# A helical minibinder against ribosomal protein uL30

The binder covers a surface made mostly of loops on the large ribosomal subunit protein uL30 of Mycobacterium kansasii. An isoleucine and a glycine offer a nonpolar patch, small polar residues offer hydrogen bonds, and arginines supply positive charge.

Target sequence: MSQLRITQVRSTIGARWKQRESLRTLGLRRIRHSVVREDNPQTRGLIAVVRHLVEVESTSVAATGGKTK

Starting binder, 81 residues: QPYMSYAEIADGLEIIYNRVKEKYKNGGEDDQDAVDQVKKHLDIFRMLANGEDVSEYFKSEEDLEEYREQQHEDVEYDLNQ

Here is the predicted structure of the unmutated complex.
């Protein structure tokens, strides 16, 4: 399975609870920050809820690339 | 570094709160939740700016500082849209 780099690119202010909860479960707490998650149905479901708030990049690189910016 | 005081962050949140409130004025329960969440953030920063006790909202000073930084970045982003 490939991994996904998921970057929060918009603010959570004014987001609905389900959107805020999905970001929290993904581990995204700050704008411009990234996480690396396995590409699986649970992760894709979370991303779908917040697609308009994140950018997603497929990667085969291990999680070591998830630094703050 | 952060260039916004607690009062400045609260002022920004008030602008955003009014935008979200107008956007969802005819919205349902999920939309009202979004409005209420912004109001809660605004209230917390007004309390902070006034030197009021916010300890019921945070488990530690570290959690408060992290929360402040998160809101500062989000407010700056939203005001520049």
């Amino acid at each position: 399975m490939s991994q996904l780099r998921i970057t929060q690119v918009r603010s959570t202010i004014g987001a609905r609870w389900k959107q805020r909860e999905s970001l929290r479960t993904l581990g995204l707490r700050r704008i411009r920050h990234s996480v690396v998650r396995e590409d699986n149905p649970q992760t894709r479901g979370l991303i779908a809820v917040v697609r308009h708030l994140v950018e997603v990049e497929s990667t085969s690189v291990a999680a070591t690339g998830g630094k703050t910016k | 570094q952060p260039y916004m005081s607690y009062a400045e962050i609260a002022d920004g949140l008030e602008i955003i709160y009014n935008r979200v409130k107008e956007k969802y004025k005819n919205g349902g329960e999920d939309d009202q939740d979004a409005v209420d969440q912004v109001k809660k953030h605004l209230d917390i920063f007004r309390m902070l700016a006034n030197g009021e006790d916010v300890s019921e909202y945070f488990k530690s000073e570290e959690d408060l500082e992290e929360y402040r930084e998160q809101q500062h970045e989000d407010v700056e982003y939203d005001l520049n849209q």

The binder's first helix rests on target Ile13 and Gly14, its second extends from that patch to Arg16, Trp17 and Arg20, and its third covers the loops around Ser11 and Arg30. All structures and effects on binding here are computational judgments, not measurements. Each candidate carries mutations in the binder and is compared with the incumbent, the best design so far, from which it is made.

## Val75Glu

Val75, in the third helix, grazes target Ile13. Introduced into the starting design, Val75Glu produces a predicted loss in binding. The candidate has no reliable bound model, but a carboxylate may be unwelcome beside a nonpolar side chain. Valine stays.

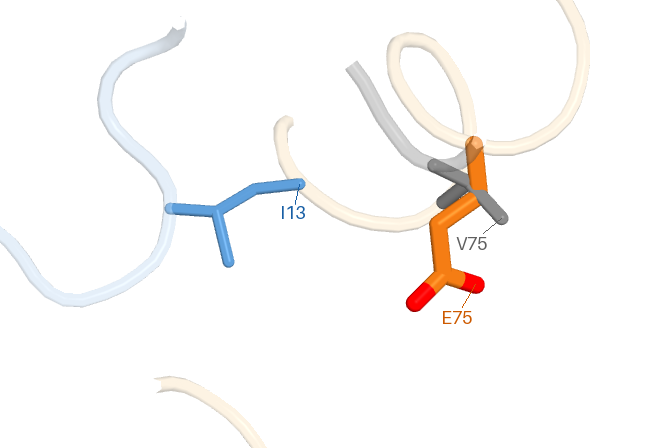
Val75Glu beside target Ile13, with the old side chain gray, the new one orange and the target blue. Each close-up shows one of several predicted models, with close polar atoms joined by dashes; some don't hold up in repeat predictions, and the text doesn't count them.

## Asp33Phe

Asp33, in the second helix, hydrogen-bonds to the backbone of target Trp17 and forms a salt bridge with Arg20. As a result of Asp33Phe, predicted affinity is lost. The binder's placement becomes uncertain, plausibly because a phenyl ring can supply neither interaction, and aspartate is retained.

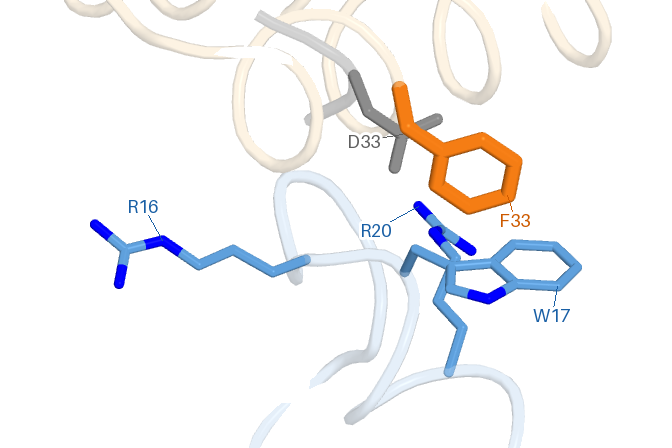
Asp33Phe with target Arg16, Trp17 and Arg20.

## Asp30Asn

Asp30, in the second helix, lies just within reach of target Arg16. Under Asp30Asn, computed affinity moves downward, and the incumbent stands. No dependable complex emerges. Asparagine preserves size while removing charge, which suggests that even a loose electrostatic attraction counts here.

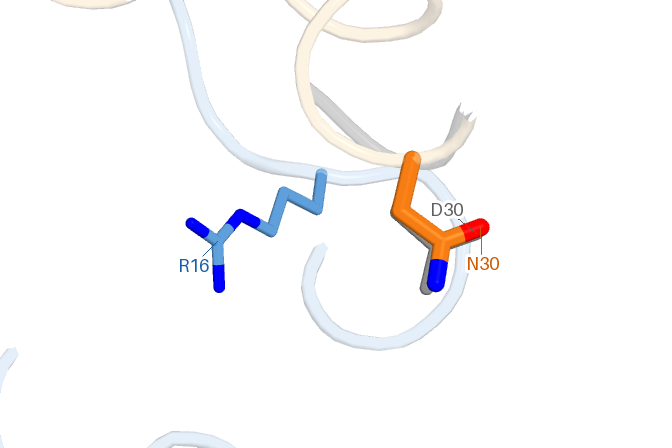
Asp30Asn near target Arg16, laid onto the earlier design's pose.

## Glu73Asp

Glu73, in the third helix, forms a salt bridge with target Arg30. The modelled affinity of the Glu73Asp candidate comes out ahead, making it the incumbent. Aspartate keeps the bridge, and binder Gln70 gains a hydrogen bond to the backbone of target Arg29. The shorter side chain may let the helix settle closer to this loop.

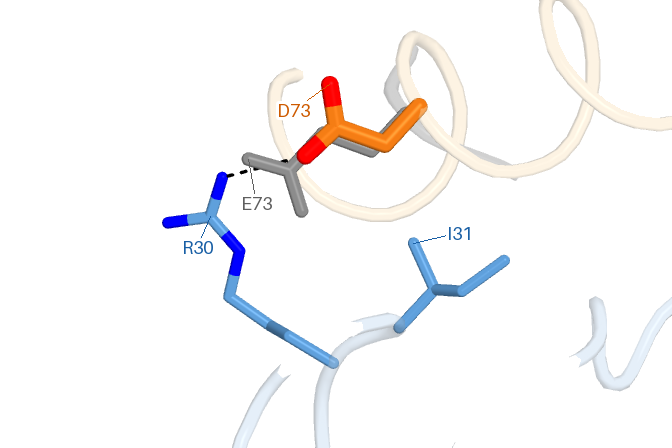
Glu73Asp with target Arg30 and Ile31.

## Ala34Thr

Ala34, in the second helix, sits against target Gly14 and Arg16. Introduced into the incumbent, Ala34Thr produces a large predicted loss in binding and is dropped. The candidate cannot be placed with confidence. Glycine allows a close approach, probably leaving too little room for branched threonine.

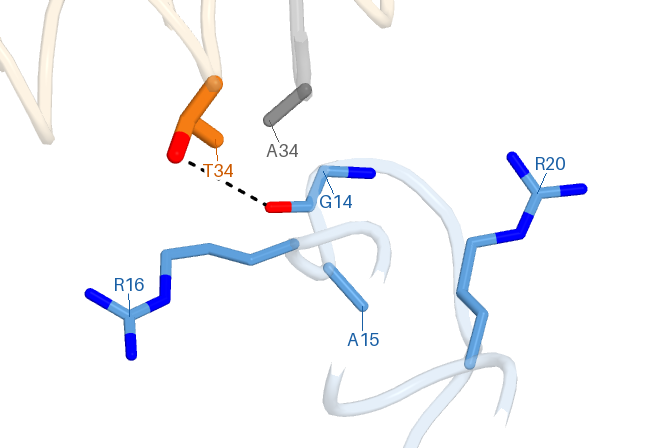
Ala34Thr with target Gly14, Ala15, Arg16 and Arg20.

## Asp31Gln

Asp31, in the second helix, makes a salt bridge to target Arg16. With Asp31Gln, affinity is expected to fall, so aspartate remains. The bound arrangement is unresolved. A neutral amide cannot replace the ion pair, which may matter when no other acid firmly engages this arginine.

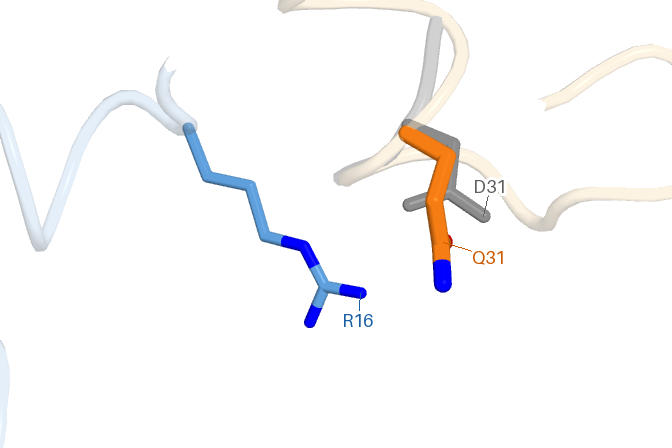
Asp31Gln beside target Arg16.

## Ile16Lys and Ala34Leu

Ile16, in the first helix, leans on target Ile13, while binder Ala34 meets target Gly14 and Arg16. Under Ile16Lys and Ala34Leu, predicted affinity moves sharply downward, and both are discarded. No trustworthy pose results. Charge against the nonpolar patch or bulk against the glycine could each be responsible.

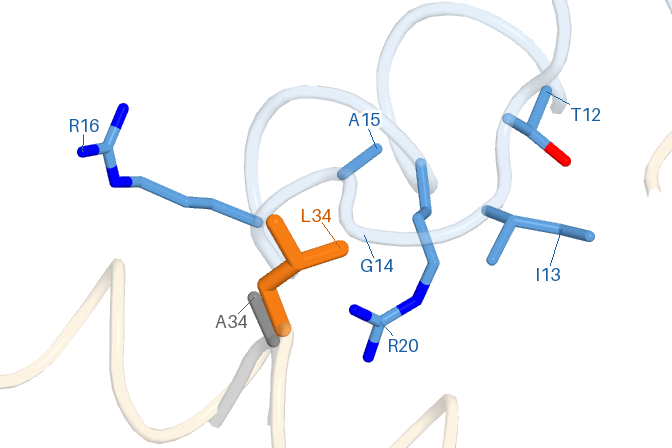
Ala34Leu laid onto the earlier design's pose, with target Thr12 through Arg16 and Arg20.

## Asp74Asn

Asp74, in the incumbent's third helix, contacts target Ser11 and Ile13 and hydrogen-bonds to Thr12. Set against the incumbent, the Asp74Asn candidate comes out ahead in computed affinity and replaces it. The contacts are unchanged and do not explain the gain. Possibly a neutral amide is easier than a carboxylate to withdraw from water.

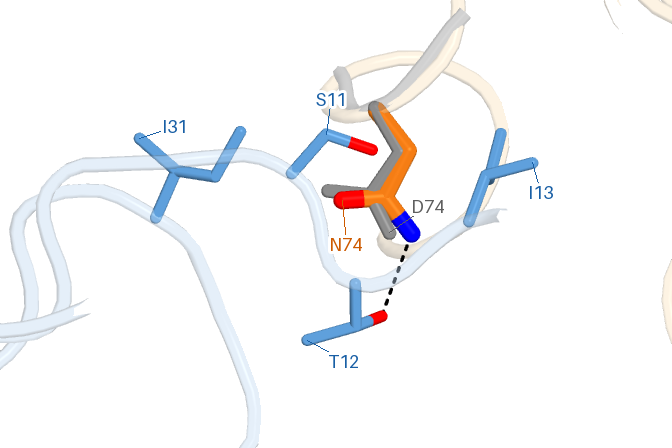
Asp74Asn with target Ser11, Thr12, Ile13 and Ile31.

## Gln37Ala and Tyr77Thr

Gln37, in the second helix, lies against target Arg20; Tyr77, in the third, covers target Arg10, Ser11 and Ile31. Together, Gln37Ala and Tyr77Thr produce a large loss in modelled binding, and neither is kept. The complex is poorly defined. Both shorter side chains presumably surrender packing surface, though their shares cannot be separated.

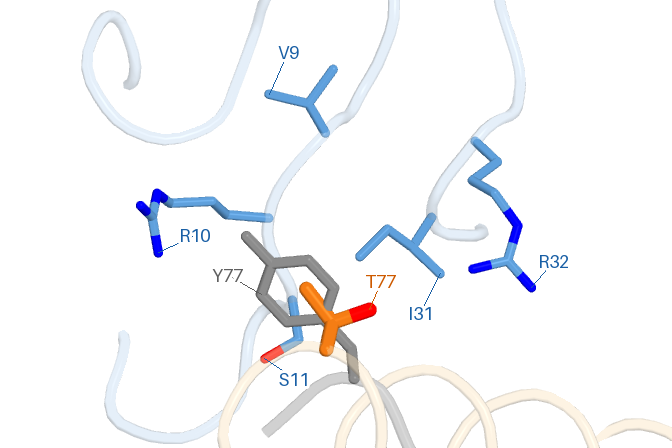
Tyr77Thr with target Val9, Arg10, Ser11, Ile31 and Arg32.

## Asp30Met and Asn74Ser

Binder Asp30 brushes target Arg16, and binder Asn74 fits against target Ser11 and Ile13 while hydrogen-bonding to Thr12. As a result of Asp30Met and Asn74Ser, much predicted affinity is lost, and the incumbent holds. No secure placement is found. Methionine removes a charge, and serine may be too short to reach its partners; either could contribute.

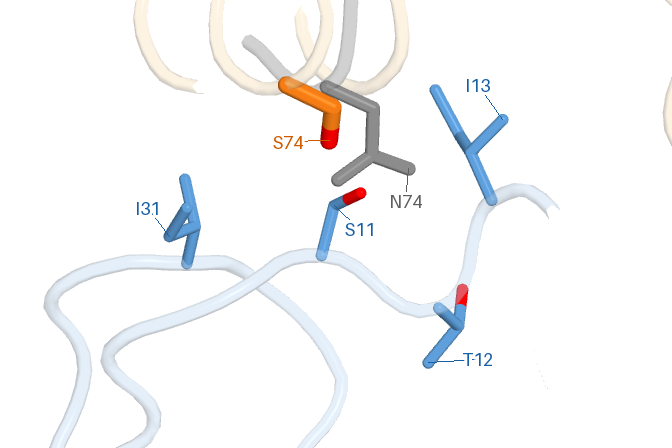
Asn74Ser with target Ser11, Thr12, Ile13 and Ile31.

## Leu13Ile and Glu69Leu

Binder Leu13, in the first helix, skims target Ile13; Glu69, in the third, forms a salt bridge with target Arg30. Under Leu13Ile and Glu69Leu, computed affinity moves upward, and both are carried forward.

The binder's new isoleucine has no persistent target contact, and its Leu69 only grazes target Arg30. Binder Asn74 gains a hydrogen bond to the backbone of target Thr12. A subtle reseating may outweigh the lost bridge, but neither mutation can be credited alone.

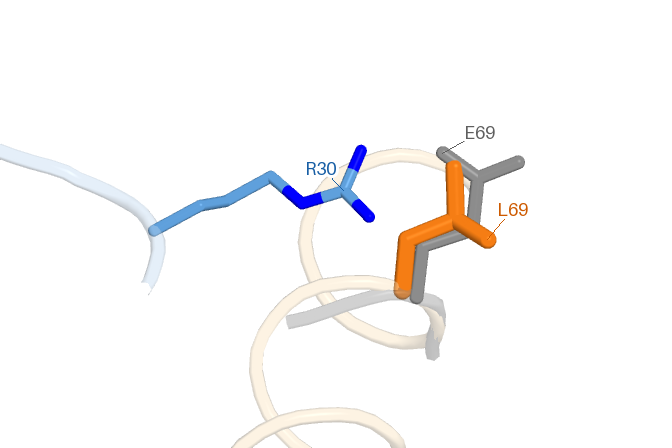
Glu69Leu beside target Arg30.

## Asp33Ile and Asp73Glu

Binder Asp33 and Asp73 form salt bridges with target Arg20 and Arg30, respectively. The candidate with Asp33Ile and Asp73Glu comes out far behind in predicted affinity and is set aside. It lacks a reliable pose. Both mutations may hurt, since one again makes position 33 nonpolar and the other reverses an earlier gain.

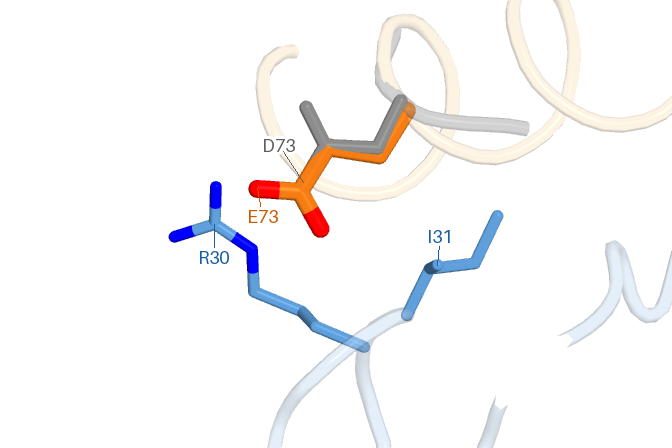
Asp73Glu laid onto the earlier design's pose, with target Arg30 and Ile31.

## Asp30Glu and Val38Ala

In the second helix, Asp30 now has no lasting target contact, and Val38 rests on target Ile13. Introduced into the incumbent, Asp30Glu and Val38Ala produce a predicted gain in binding, and both are adopted. Glu30 lies along target Arg16 and forms a salt bridge with it, while Ala38 scarcely reaches target Ile13. Glutamate's extra length is a plausible cause, although it is not tested alone.

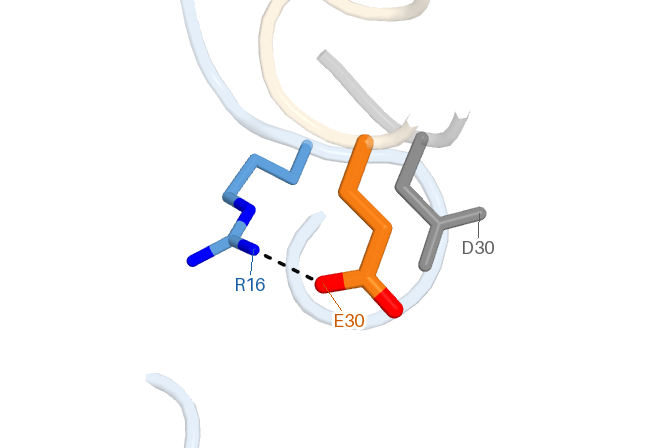
Asp30Glu beside target Arg16.

## Asp31Lys and Glu76Val

Binder Asp31 pairs with target Arg16, whereas Glu76, in the third helix, has no regular target partner. With Asp31Lys and Glu76Val, modelled affinity is neither appreciably gained nor lost, so the incumbent stays.

Lys31 lies against target Arg16 despite their like charges, and binder Tyr77 gains a hydrogen bond to target Arg10. That bond or the valine may offset a penalty. Alternatively, binder Glu30 may now satisfy the arginine, which would explain the contrast with Asp31Gln.

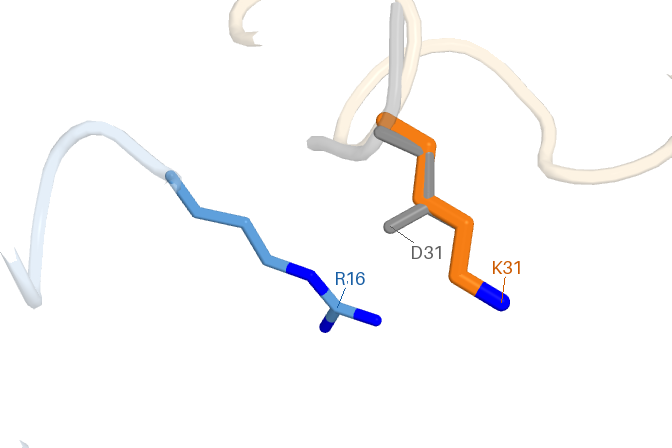
Asp31Lys beside target Arg16.

## Asp78Tyr

Asp78, in the third helix, hydrogen-bonds to target Ser11. Under Asp78Tyr, expected affinity moves steeply downward, and aspartate is kept. The bound geometry is uncertain, but the bulky ring probably cannot reproduce the short polar contact and may crowd the loop.

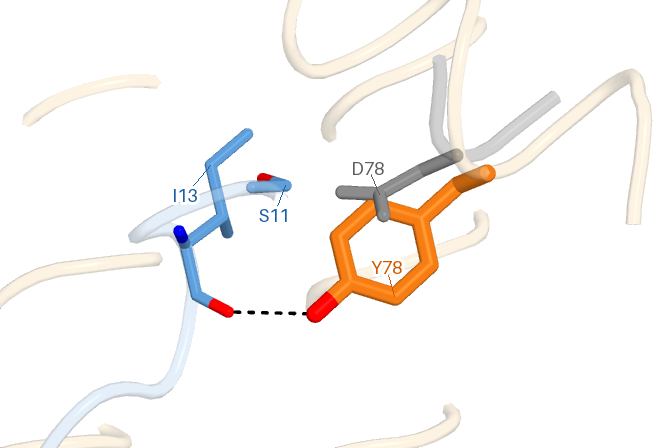
Asp78Tyr with target Ser11 and Ile13.

## Glu30Lys and Glu66Arg

Binder Glu30 forms a salt bridge with target Arg16, as Glu66, in the third helix, does with target Arg29. The candidate with Glu30Lys and Glu66Arg comes out far behind in computed affinity and is rejected.

Lys30 hardly meets target Arg16, and Arg66 finds no stable partner. Binder Asn74 loses its hydrogen bonding to target Thr12, binder Tyr77 shifts its packing from target Arg10 to Val9, and binder Gln37 gains hydrogen bonds to the target backbone at Thr12 and Gly14. The paired charge reversals appear to disturb the wider interface.

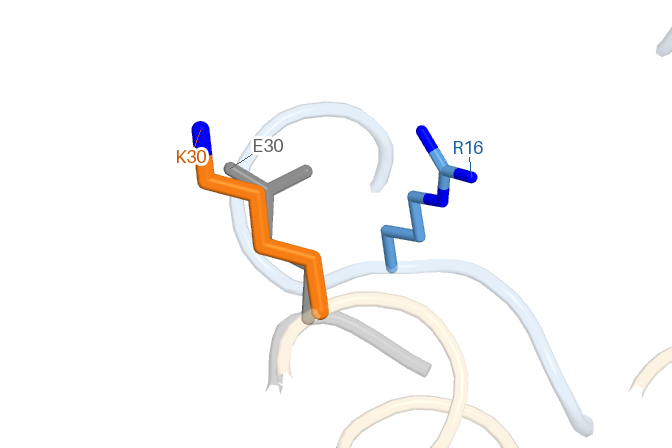
Glu30Lys beside target Arg16.

## The resulting design

The best design carries Leu13Ile, Asp30Glu, Val38Ala, Glu69Leu, Glu73Asp and Asp74Asn. Its interface is confidently modelled, and its predicted binding is far better than that of the start.

Final sequence: QPYMSYAEIADGIEIIYNRVKEKYKNGGEEDQDAVDQAKKHLDIFRMLANGEDVSEYFKSEEDLEEYRLQQHDNVEYDLNQ

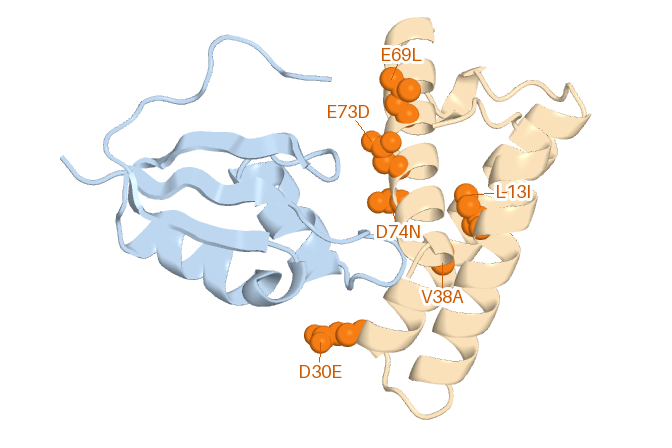
The whole complex, with the target pale blue, the binder pale orange and side chains that differ from the start as orange spheres.

## What this target wants from a binder

The predictions favor acids of suitable reach opposite the target's arginines: Glu30 and Asp31 at Arg16, Asp33 at Arg20, Glu66 at Arg29 and Asp73 at Arg30. Not every bridge is essential. In paired mutations, binder positions 31 and 69 tolerate losing their acid when another serves the same arginine.

Along the target loop from Arg10 to Gly14, the models favor close fit: small Ala34, neutral hydrogen-bonding Asn74, broad aromatic Tyr77 and compact polar Asp78. Binder Ile16 and Val20 cover the nonpolar patch, while Gln37 and Gln70 lie against target Arg20 and Arg30. Support for positions 16, 37, 66 and 77 rests on contacts and paired mutations, and for 20 and 70 on contacts alone.

The predictions disfavor added bulk at binder positions 34 and 78, a nonpolar residue at 33, an acid at 75, removal of the acid at 30, and positive charges at 30 and 66 together.